# Reviewing a nanobody against arabinose-5-phosphate isomerase

This site on arabinose-5-phosphate isomerase from Candidatus Planktophila dulcis poses a mixed chemical problem. Greasy side chains, exposed loop backbone and charged helix residues lie close together, so a binder has to cover the nonpolar surface without stranding polar groups away from water. All structures and binding effects described here come from computation, and none has been measured.

Target sequence: MSNNQTVESRALPLSNVPVIQLDASLKKALDKMTEHRLGIALIVGSDNKLVGVLTDGDLRRLLLGHQSPLPELLITPAINFGTRTPSVILASASVTEAATVMAQKEIWDLPVVDGSGKLIGLVHRHNLN

Starting nanobody: QVQLQESGGGLVQAGGSLRLSCAASGRTLSTYVMGWFRQAPGKEREFVAAVNGYGDSTYYADSVKGRFTISRDNAKNTVFLQMNSLKPEDTAVYYCAGSPLVDGVRELESYFYWGKGTQVTVSS

In silico complex, binder last:
Amino acid sequence: MSNNQTVESRALPLSNVPVIQLDASLKKALDKMTEHRLGIALIVGSDNKLVGVLTDGDLRRLLLGHQSPLPELLITPAINFGTRTPSVILASASVTEAATVMAQKEIWDLPVVDGSGKLIGLVHRHNLN
Amino acid sequence: QVQLQESGGGLVQAGGSLRLSCAASGRTLSTYVMGWFRQAPGKEREFVAAVNGYGDSTYYADSVKGRFTISRDNAKNTVFLQMNSLKPEDTAVYYCAGSPLVDGVRELESYFYWGKGTQVTVSS
């Protein structure tokens, strides 16, 4: 048996992660993150490709930045507060490669895509034990 | 374990062409981003070109656009760099590299696997 497990074999499937559409509100993103108990929401376009992410870190920065009143923020698209340049790993990558990326970048979650860039799932640090 | 082996380097006169090859062994990297970097004496290693796993997205440093072409043959687990219209400034050790990440294709830090390099020398 190979000792080299792939990211795909350990990734949470999309049904188990916060996934929202590009035009979804900040409130929708927060609801999904709370529902799944994860500190990240994956933001996809109509072709189911990853466009960006919103993390707990992004939310902390938003609240500390003294932005608009909360009701106004909640209806604003979540992507406006996230990043369009997250680190993203291939489904075919090894678990060891994923762990290395997470350690080096000090992140808990990595979006997983196939070779065409289509979103497959999410590797959370907890699921690498 | 992944090993990358470059070949095709050598001495060529300015205006000439060379084709570099990079063979991967140990396991296939057919879905990985593959790239070429180079390092001239006394300079830092710099990005030259990259190609995604399907071969349909390519990236080039401004200094080589129009002269260099990256491609790959996934059946042979091999990446190529066609270098045309070579200049003395292209003289460097050229390194093949591979990455499991799809972002940051121009950044050294994104690449996990590196070849040992092949020397390209362009004489005037």

Residues are numbered sequentially along each chain, without an antibody numbering scheme. In the starting model, the binder's CDR3 runs alongside a target loop, with Pro100 and Val102 making backbone hydrogen bonds to target Leu90 and Val88. Binder Arg27, Tyr32 and Tyr113 converge on Glu97 in a target helix, while binder Thr31 hydrogen-bonds to target Ser92. Each variant is built from the working design, the best so far, and compared with it.

## 1. Asp103→Tyr

With Asp103→Tyr in CDR3, predicted binding comes out far weaker than for the working design. The aspartate rests against target Ser87 and hydrogen-bonds to the backbone of target Val88. The variant cannot be placed reliably, so its contacts are unknown, but a phenol ring may be too bulky for such a close approach to the loop.

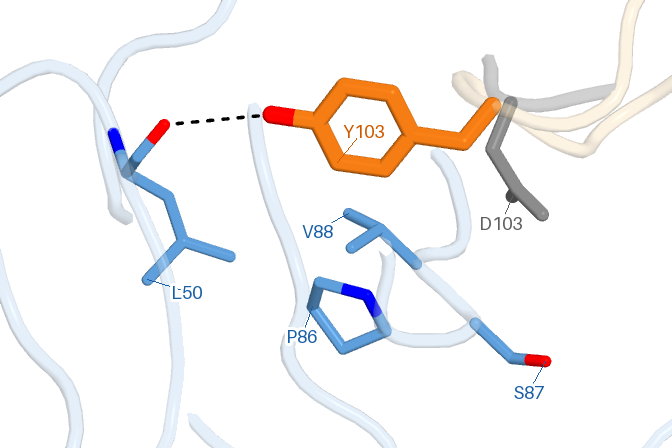
Asp103→Tyr near target Pro86, Ser87 and Val88, with the old side chain in gray, the new one in orange and target residues in blue. The close-ups each come from a single predicted structure, whose polar contacts are dashed; the text counts only contacts that most of the models share.

## 2. Leu101→Phe

The Leu101→Phe variant is predicted to be by far the weaker binder. This CDR3 leucine nestles against target Ile89 and Val101, and with phenylalanine the model finds no dependable binding arrangement. Both side chains are hydrophobic, which suggests a problem of shape: a flat, rigid ring may not fit where a branched chain does.

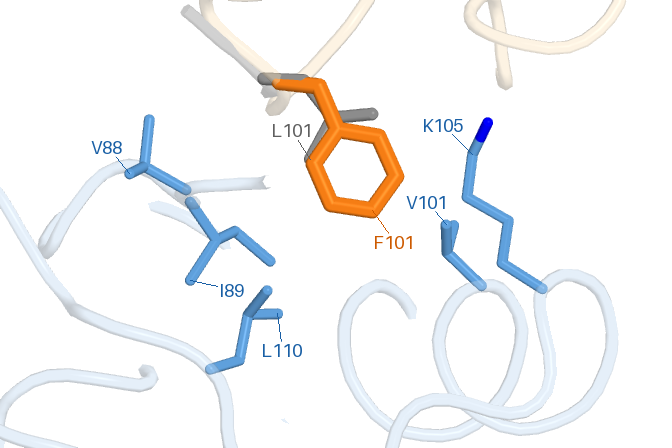
Leu101→Phe beside target Val88, Ile89, Val101, Lys105 and Leu110.

## 3. Tyr32→Lys and Asp103→Thr

Next to the working design, the variant with Tyr32→Lys and Asp103→Thr is expected to bind far worse. Tyr32, in CDR1, lies against target Leu90 and Glu97 and hydrogen-bonds to the latter, while Asp103 holds the backbone of target Val88. Lysine could in principle pair with the glutamate, but no trustworthy complex emerges. With both contact points changed, neither mutation can be singled out.

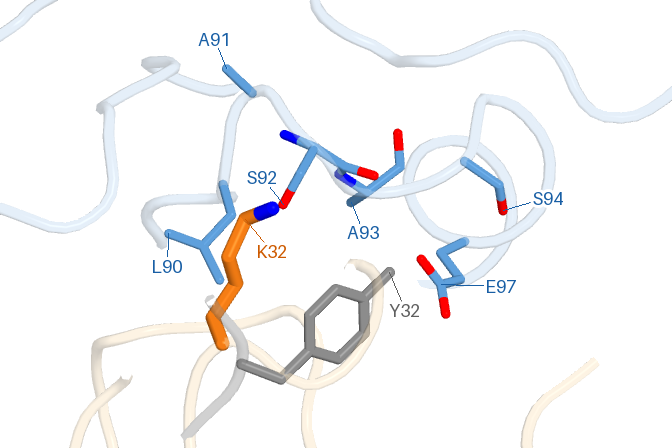
Tyr32→Lys, with the variant laid onto the earlier design's pose, near target Leu90, Ser92, Ala93 and Glu97.

## 4. Tyr113→Thr

Should Tyr113→Thr be made in CDR3, predicted recognition of the target will deteriorate sharply. The tyrosine both leans on target Glu97 and hydrogen-bonds to it, and the variant's placement is uncertain. Threonine keeps a hydroxyl but probably holds it too close to the backbone to reach the carboxylate.

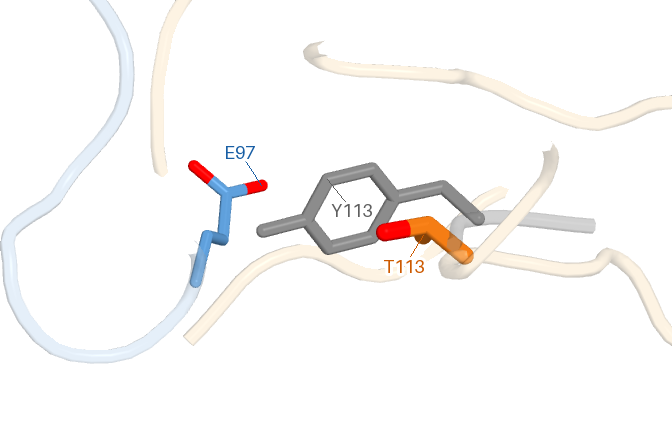
Tyr113→Thr beside target Glu97.

## 5. Arg27→Glu

With Arg27→Glu in CDR1, computed binding comes out much weaker. Arginine forms a salt bridge with target Glu97, whereas glutamate makes no lasting contact with the target. The reversal removes an attraction and puts a negative charge in the neighborhood of another, and both effects could contribute.

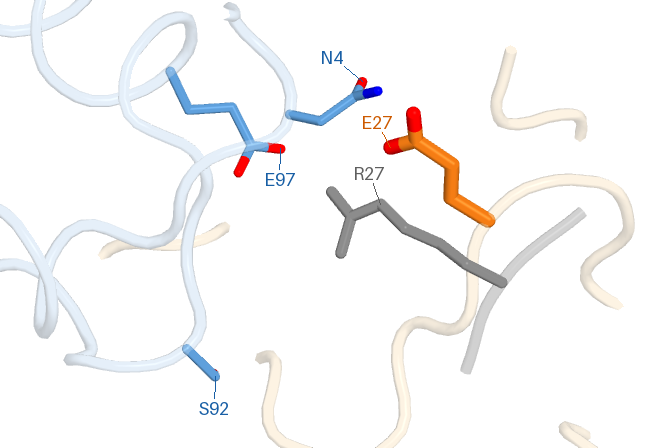
Arg27→Glu with target Asn4, Ser92 and Glu97.

## 6. Asp103→Leu and Phe112→Arg

The variant combining Asp103→Leu and Phe112→Arg in CDR3 is modelled as much the weaker binder. Leucine cannot reproduce the aspartate's side-chain hydrogen bond to target Val88. Arginine replaces a ring that covers target Glu97, Thr100 and Val101, bringing charge to a partly nonpolar helix face. Either could be costly, but no reliable structure is available to separate them.

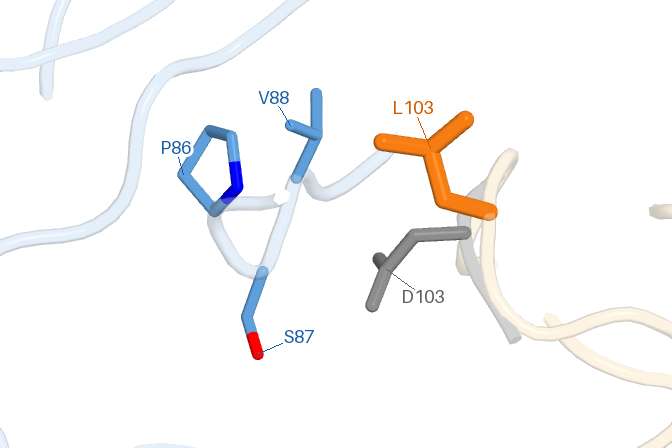
Asp103→Leu, with the variant laid onto the earlier design's pose, beside target Pro86, Ser87 and Val88.

## 7. Asp103→Ser

Next to the working design, the Asp103→Ser variant is predicted to bind better. Serine retains the contact with target Ser87 and the hydrogen bond to the Val88 backbone, and now also sits snugly against Val88. A small neutral side chain plausibly does the same polar job without the cost of stripping water from a carboxylate. Ser103 enters the working design.

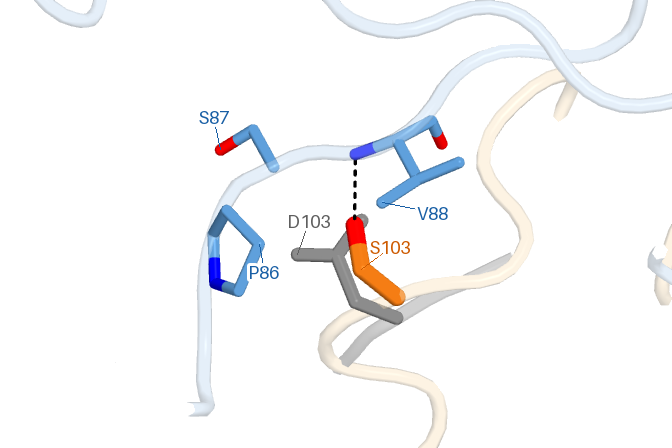
Asp103→Ser beside target Pro86, Ser87 and Val88.

## 8. Val102→Ala

Should Val102→Ala be made in CDR3, recognition is expected to improve. Alanine keeps the backbone hydrogen bond to target Val88 and the contacts with Val88 and Leu90, but no longer reaches target Val113. Elsewhere, binder Tyr32 shifts from target Leu90 to Ala93, and binder Asn52 gains a hydrogen bond to the backbone of target Gly115.

The smaller side chain may let the nanobody settle differently, outweighing the lost hydrophobic contact. Ala102 is carried forward.

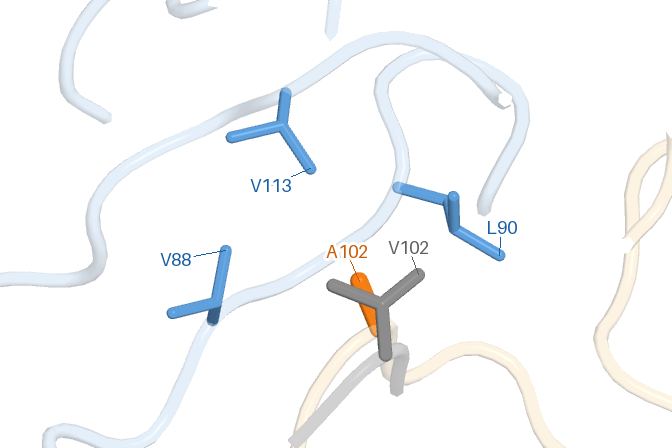
Val102→Ala against target Val88, Leu90 and Val113.

## 9. Leu101→Val and Tyr113→Asn

With Leu101→Val and Tyr113→Asn together, predicted binding comes out far weaker. Both side chains become shorter, one facing target Ile89 and Val101 and the other facing target Glu97. The model cannot settle on a complex. Lost reach at both places is a reasonable explanation, though this pair alone does not show how the cost divides.

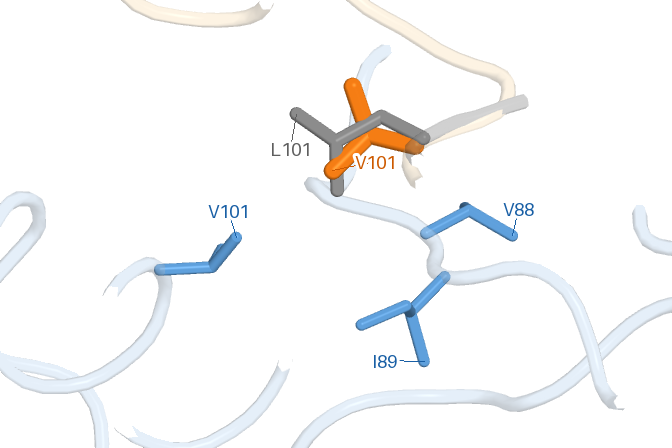
The binder's Leu101→Val beside target Val88, Ile89 and Val101.

## 10. Tyr32→Trp

The Tyr32→Trp variant is computed to be the weaker binder by a wide margin. Tryptophan still touches target Glu97, but trades Ala93 for Leu90 and hydrogen-bonds to Ser92 instead of the glutamate. Binder Arg27 also gains a hydrogen bond to the backbone of target Ser92. These new contacts apparently fail to make up for the tyrosine's fit and its bond to the carboxylate.

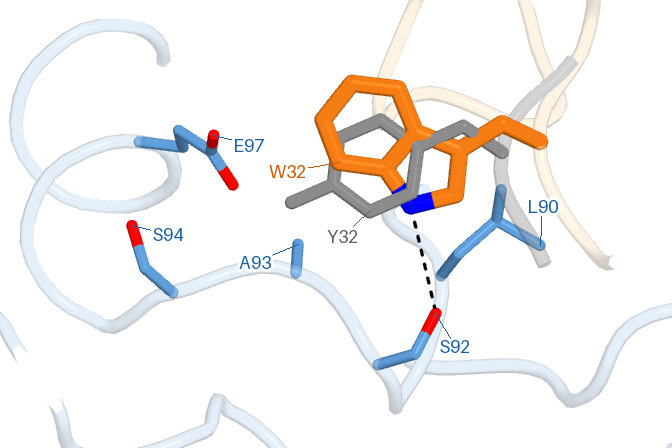
Tyr32→Trp among target Leu90, Ser92, Ala93, Ser94 and Glu97.

## 11. Tyr32→Thr

Next to the working design, the Tyr32→Thr variant is predicted to bind worse. Threonine only grazes target Leu90, giving up the contacts with Ala93 and Glu97 along with the hydrogen bond. Both single replacements here lose that bond, which supports its importance. Threonine costs less than tryptophan, perhaps because a gap is easier to tolerate than an oversized ring.

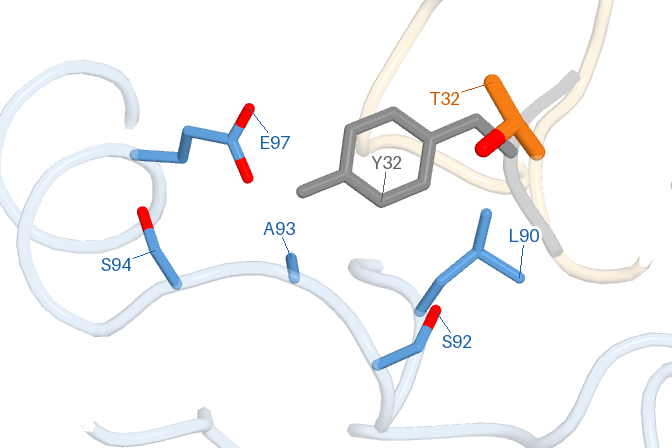
Tyr32→Thr among target Leu90, Ser92, Ala93, Ser94 and Glu97.

## 12. Ser103→Trp

Should Ser103→Trp be made, modelled recognition will deteriorate greatly. The indole spreads over target Leu50, Val51, Thr85, Pro86 and Val88, but the Ser87 contact and the hydrogen bond to the Val88 backbone disappear. Binder Tyr113 also stops leaning on target Glu97. Together with the tyrosine result at position 103, this suggests that a compact hydrogen-bonding group is worth more here than a broad aromatic surface.

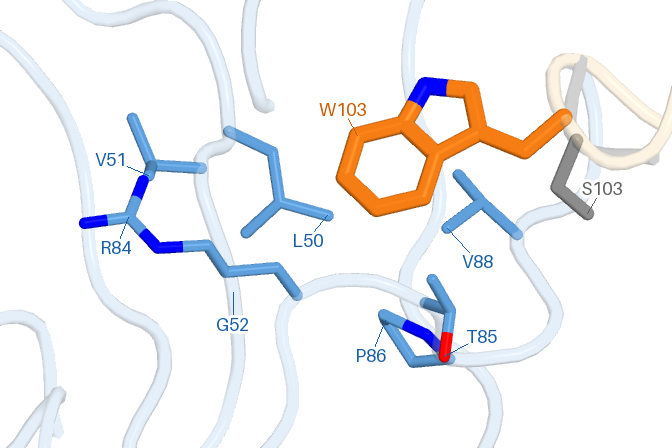
Ser103→Trp with target Leu50, Val51, Thr85, Pro86 and Val88.

## 13. Tyr54→Gln and Ser110→Asn

With Tyr54→Gln and Ser110→Asn, predicted binding comes out stronger than for the working design. In CDR2, glutamine keeps the tyrosine's contacts with target Gly115 and Ser116, although binder Asn52 loses its bond to the Gly115 backbone. In CDR3, Asn110 hydrogen-bonds to target Lys105, where serine had no consistent partner.

The asparagine's extra reach is an appealing explanation, but glutamine may also suit the small, polar residues of the loop. Neither mutation is tested alone, and both are kept.

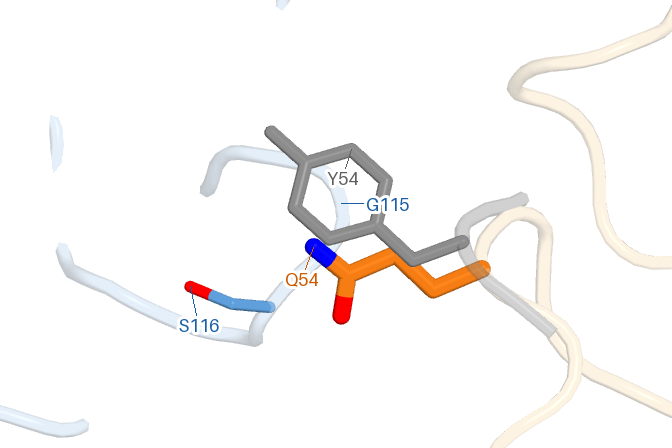
Tyr54→Gln beside target Gly115 and Ser116.

## 14. Phe112→Asp

The Phe112→Asp variant is expected to be far the weaker binder. The ring's coverage of target Glu97, Thr100 and Val101 is lost, and a carboxylate now sits near that of Glu97. Lost hydrophobic contact and charge repulsion probably compound each other. The earlier variant containing Arg112 also fared badly, though its second mutation clouds the comparison.

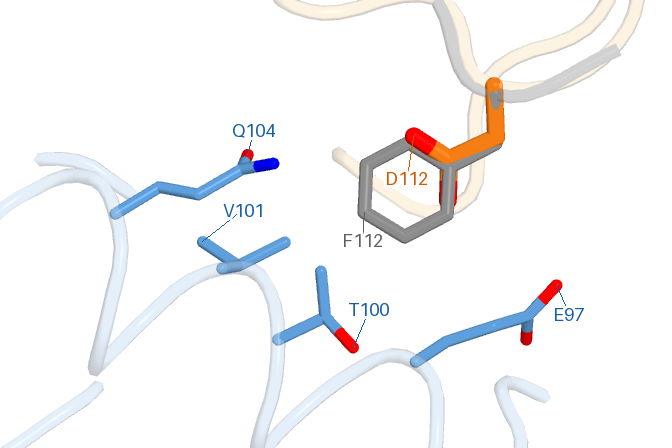
Phe112→Asp facing target Glu97, Thr100, Val101 and Gln104.

## 15. Tyr113→Trp

Next to the working design, the Tyr113→Trp variant is predicted to bind much worse. Tryptophan lies against target Glu97 without hydrogen-bonding to it. Binder Tyr32 also ceases to rest on the glutamate, while gaining a bond to the backbone of target Ser92. The larger ring seems to unsettle the group around Glu97, so aromatic character alone appears insufficient.

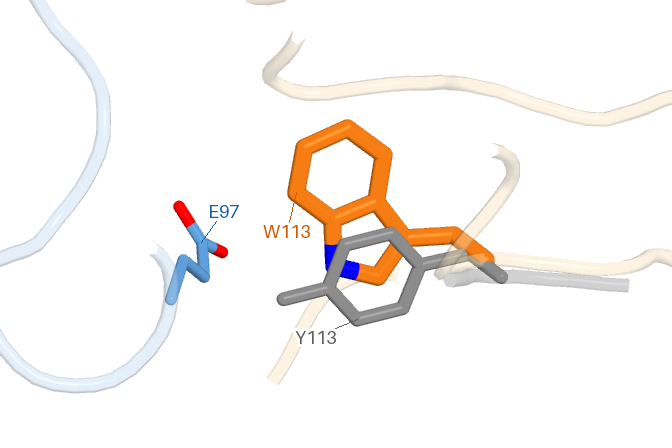
Tyr113→Trp beside target Glu97.

## 16. Tyr113→Asn

Should Tyr113→Asn be made alone, computed recognition will deteriorate. Asparagine only brushes target Glu97 and makes no hydrogen bond to it. Like threonine, it is probably too short, although the contacts do not explain why its penalty is milder. The loss is also smaller than when it accompanied Leu101→Val, hinting that the valine carried a cost, though the working design has since changed.

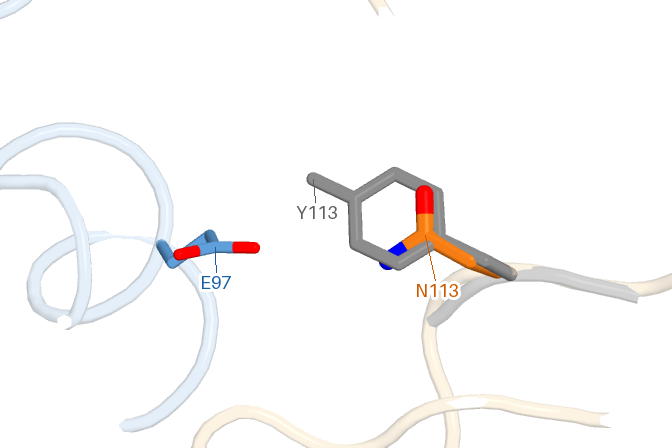
Tyr113→Asn beside target Glu97.

## The resulting design

The best design overall is variant 13, carrying Tyr54→Gln, Val102→Ala, Asp103→Ser and Ser110→Asn. Its interface is modelled with confidence, and it is predicted to bind far better than the starting nanobody.

Final nanobody: QVQLQESGGGLVQAGGSLRLSCAASGRTLSTYVMGWFRQAPGKEREFVAAVNGQGDSTYYADSVKGRFTISRDNAKNTVFLQMNSLKPEDTAVYYCAGSPLASGVRELENYFYWGKGTQVTVSS

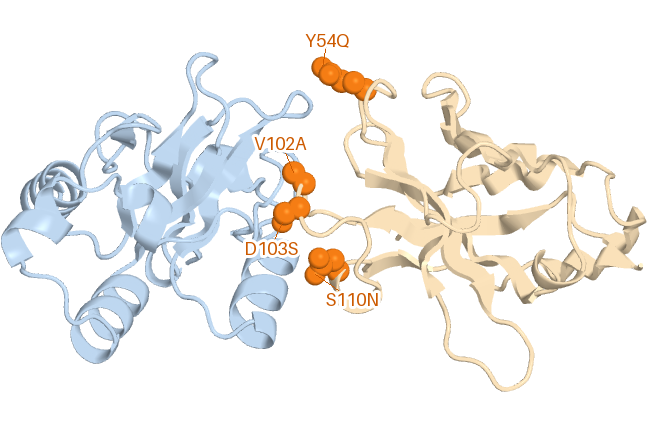
The whole final complex, with the target in pale blue, the binder in pale orange and side chains that differ from the start as orange spheres.

## What this target wants from a binder

The predictions favor surrounding target Glu97 with complementary partners: a positive charge at binder Arg27, and tyrosines at 32 and 113 that supply both ring contact and a hydrogen bond. Nonpolar coverage comes from binder Phe112 on the helix and Leu101 against target Ile89 and Val101.

Along the target loop from Ser87 to Leu90, they favor small side chains and preserved backbone pairing through binder Pro100 and Ala102, with Ser103 bonding to the backbone of target Val88. At the edges, the neutral amides of binder Gln54 and Asn110 are favored as a pair.

They argue against acidic residues near target Glu97, large rings at binder positions 101 and 103, and shorter or larger substitutes for the tyrosines at 32 and 113. Extra contact area is not predicted to pay when it displaces a hydrogen bond to the target's Glu97 or Val88.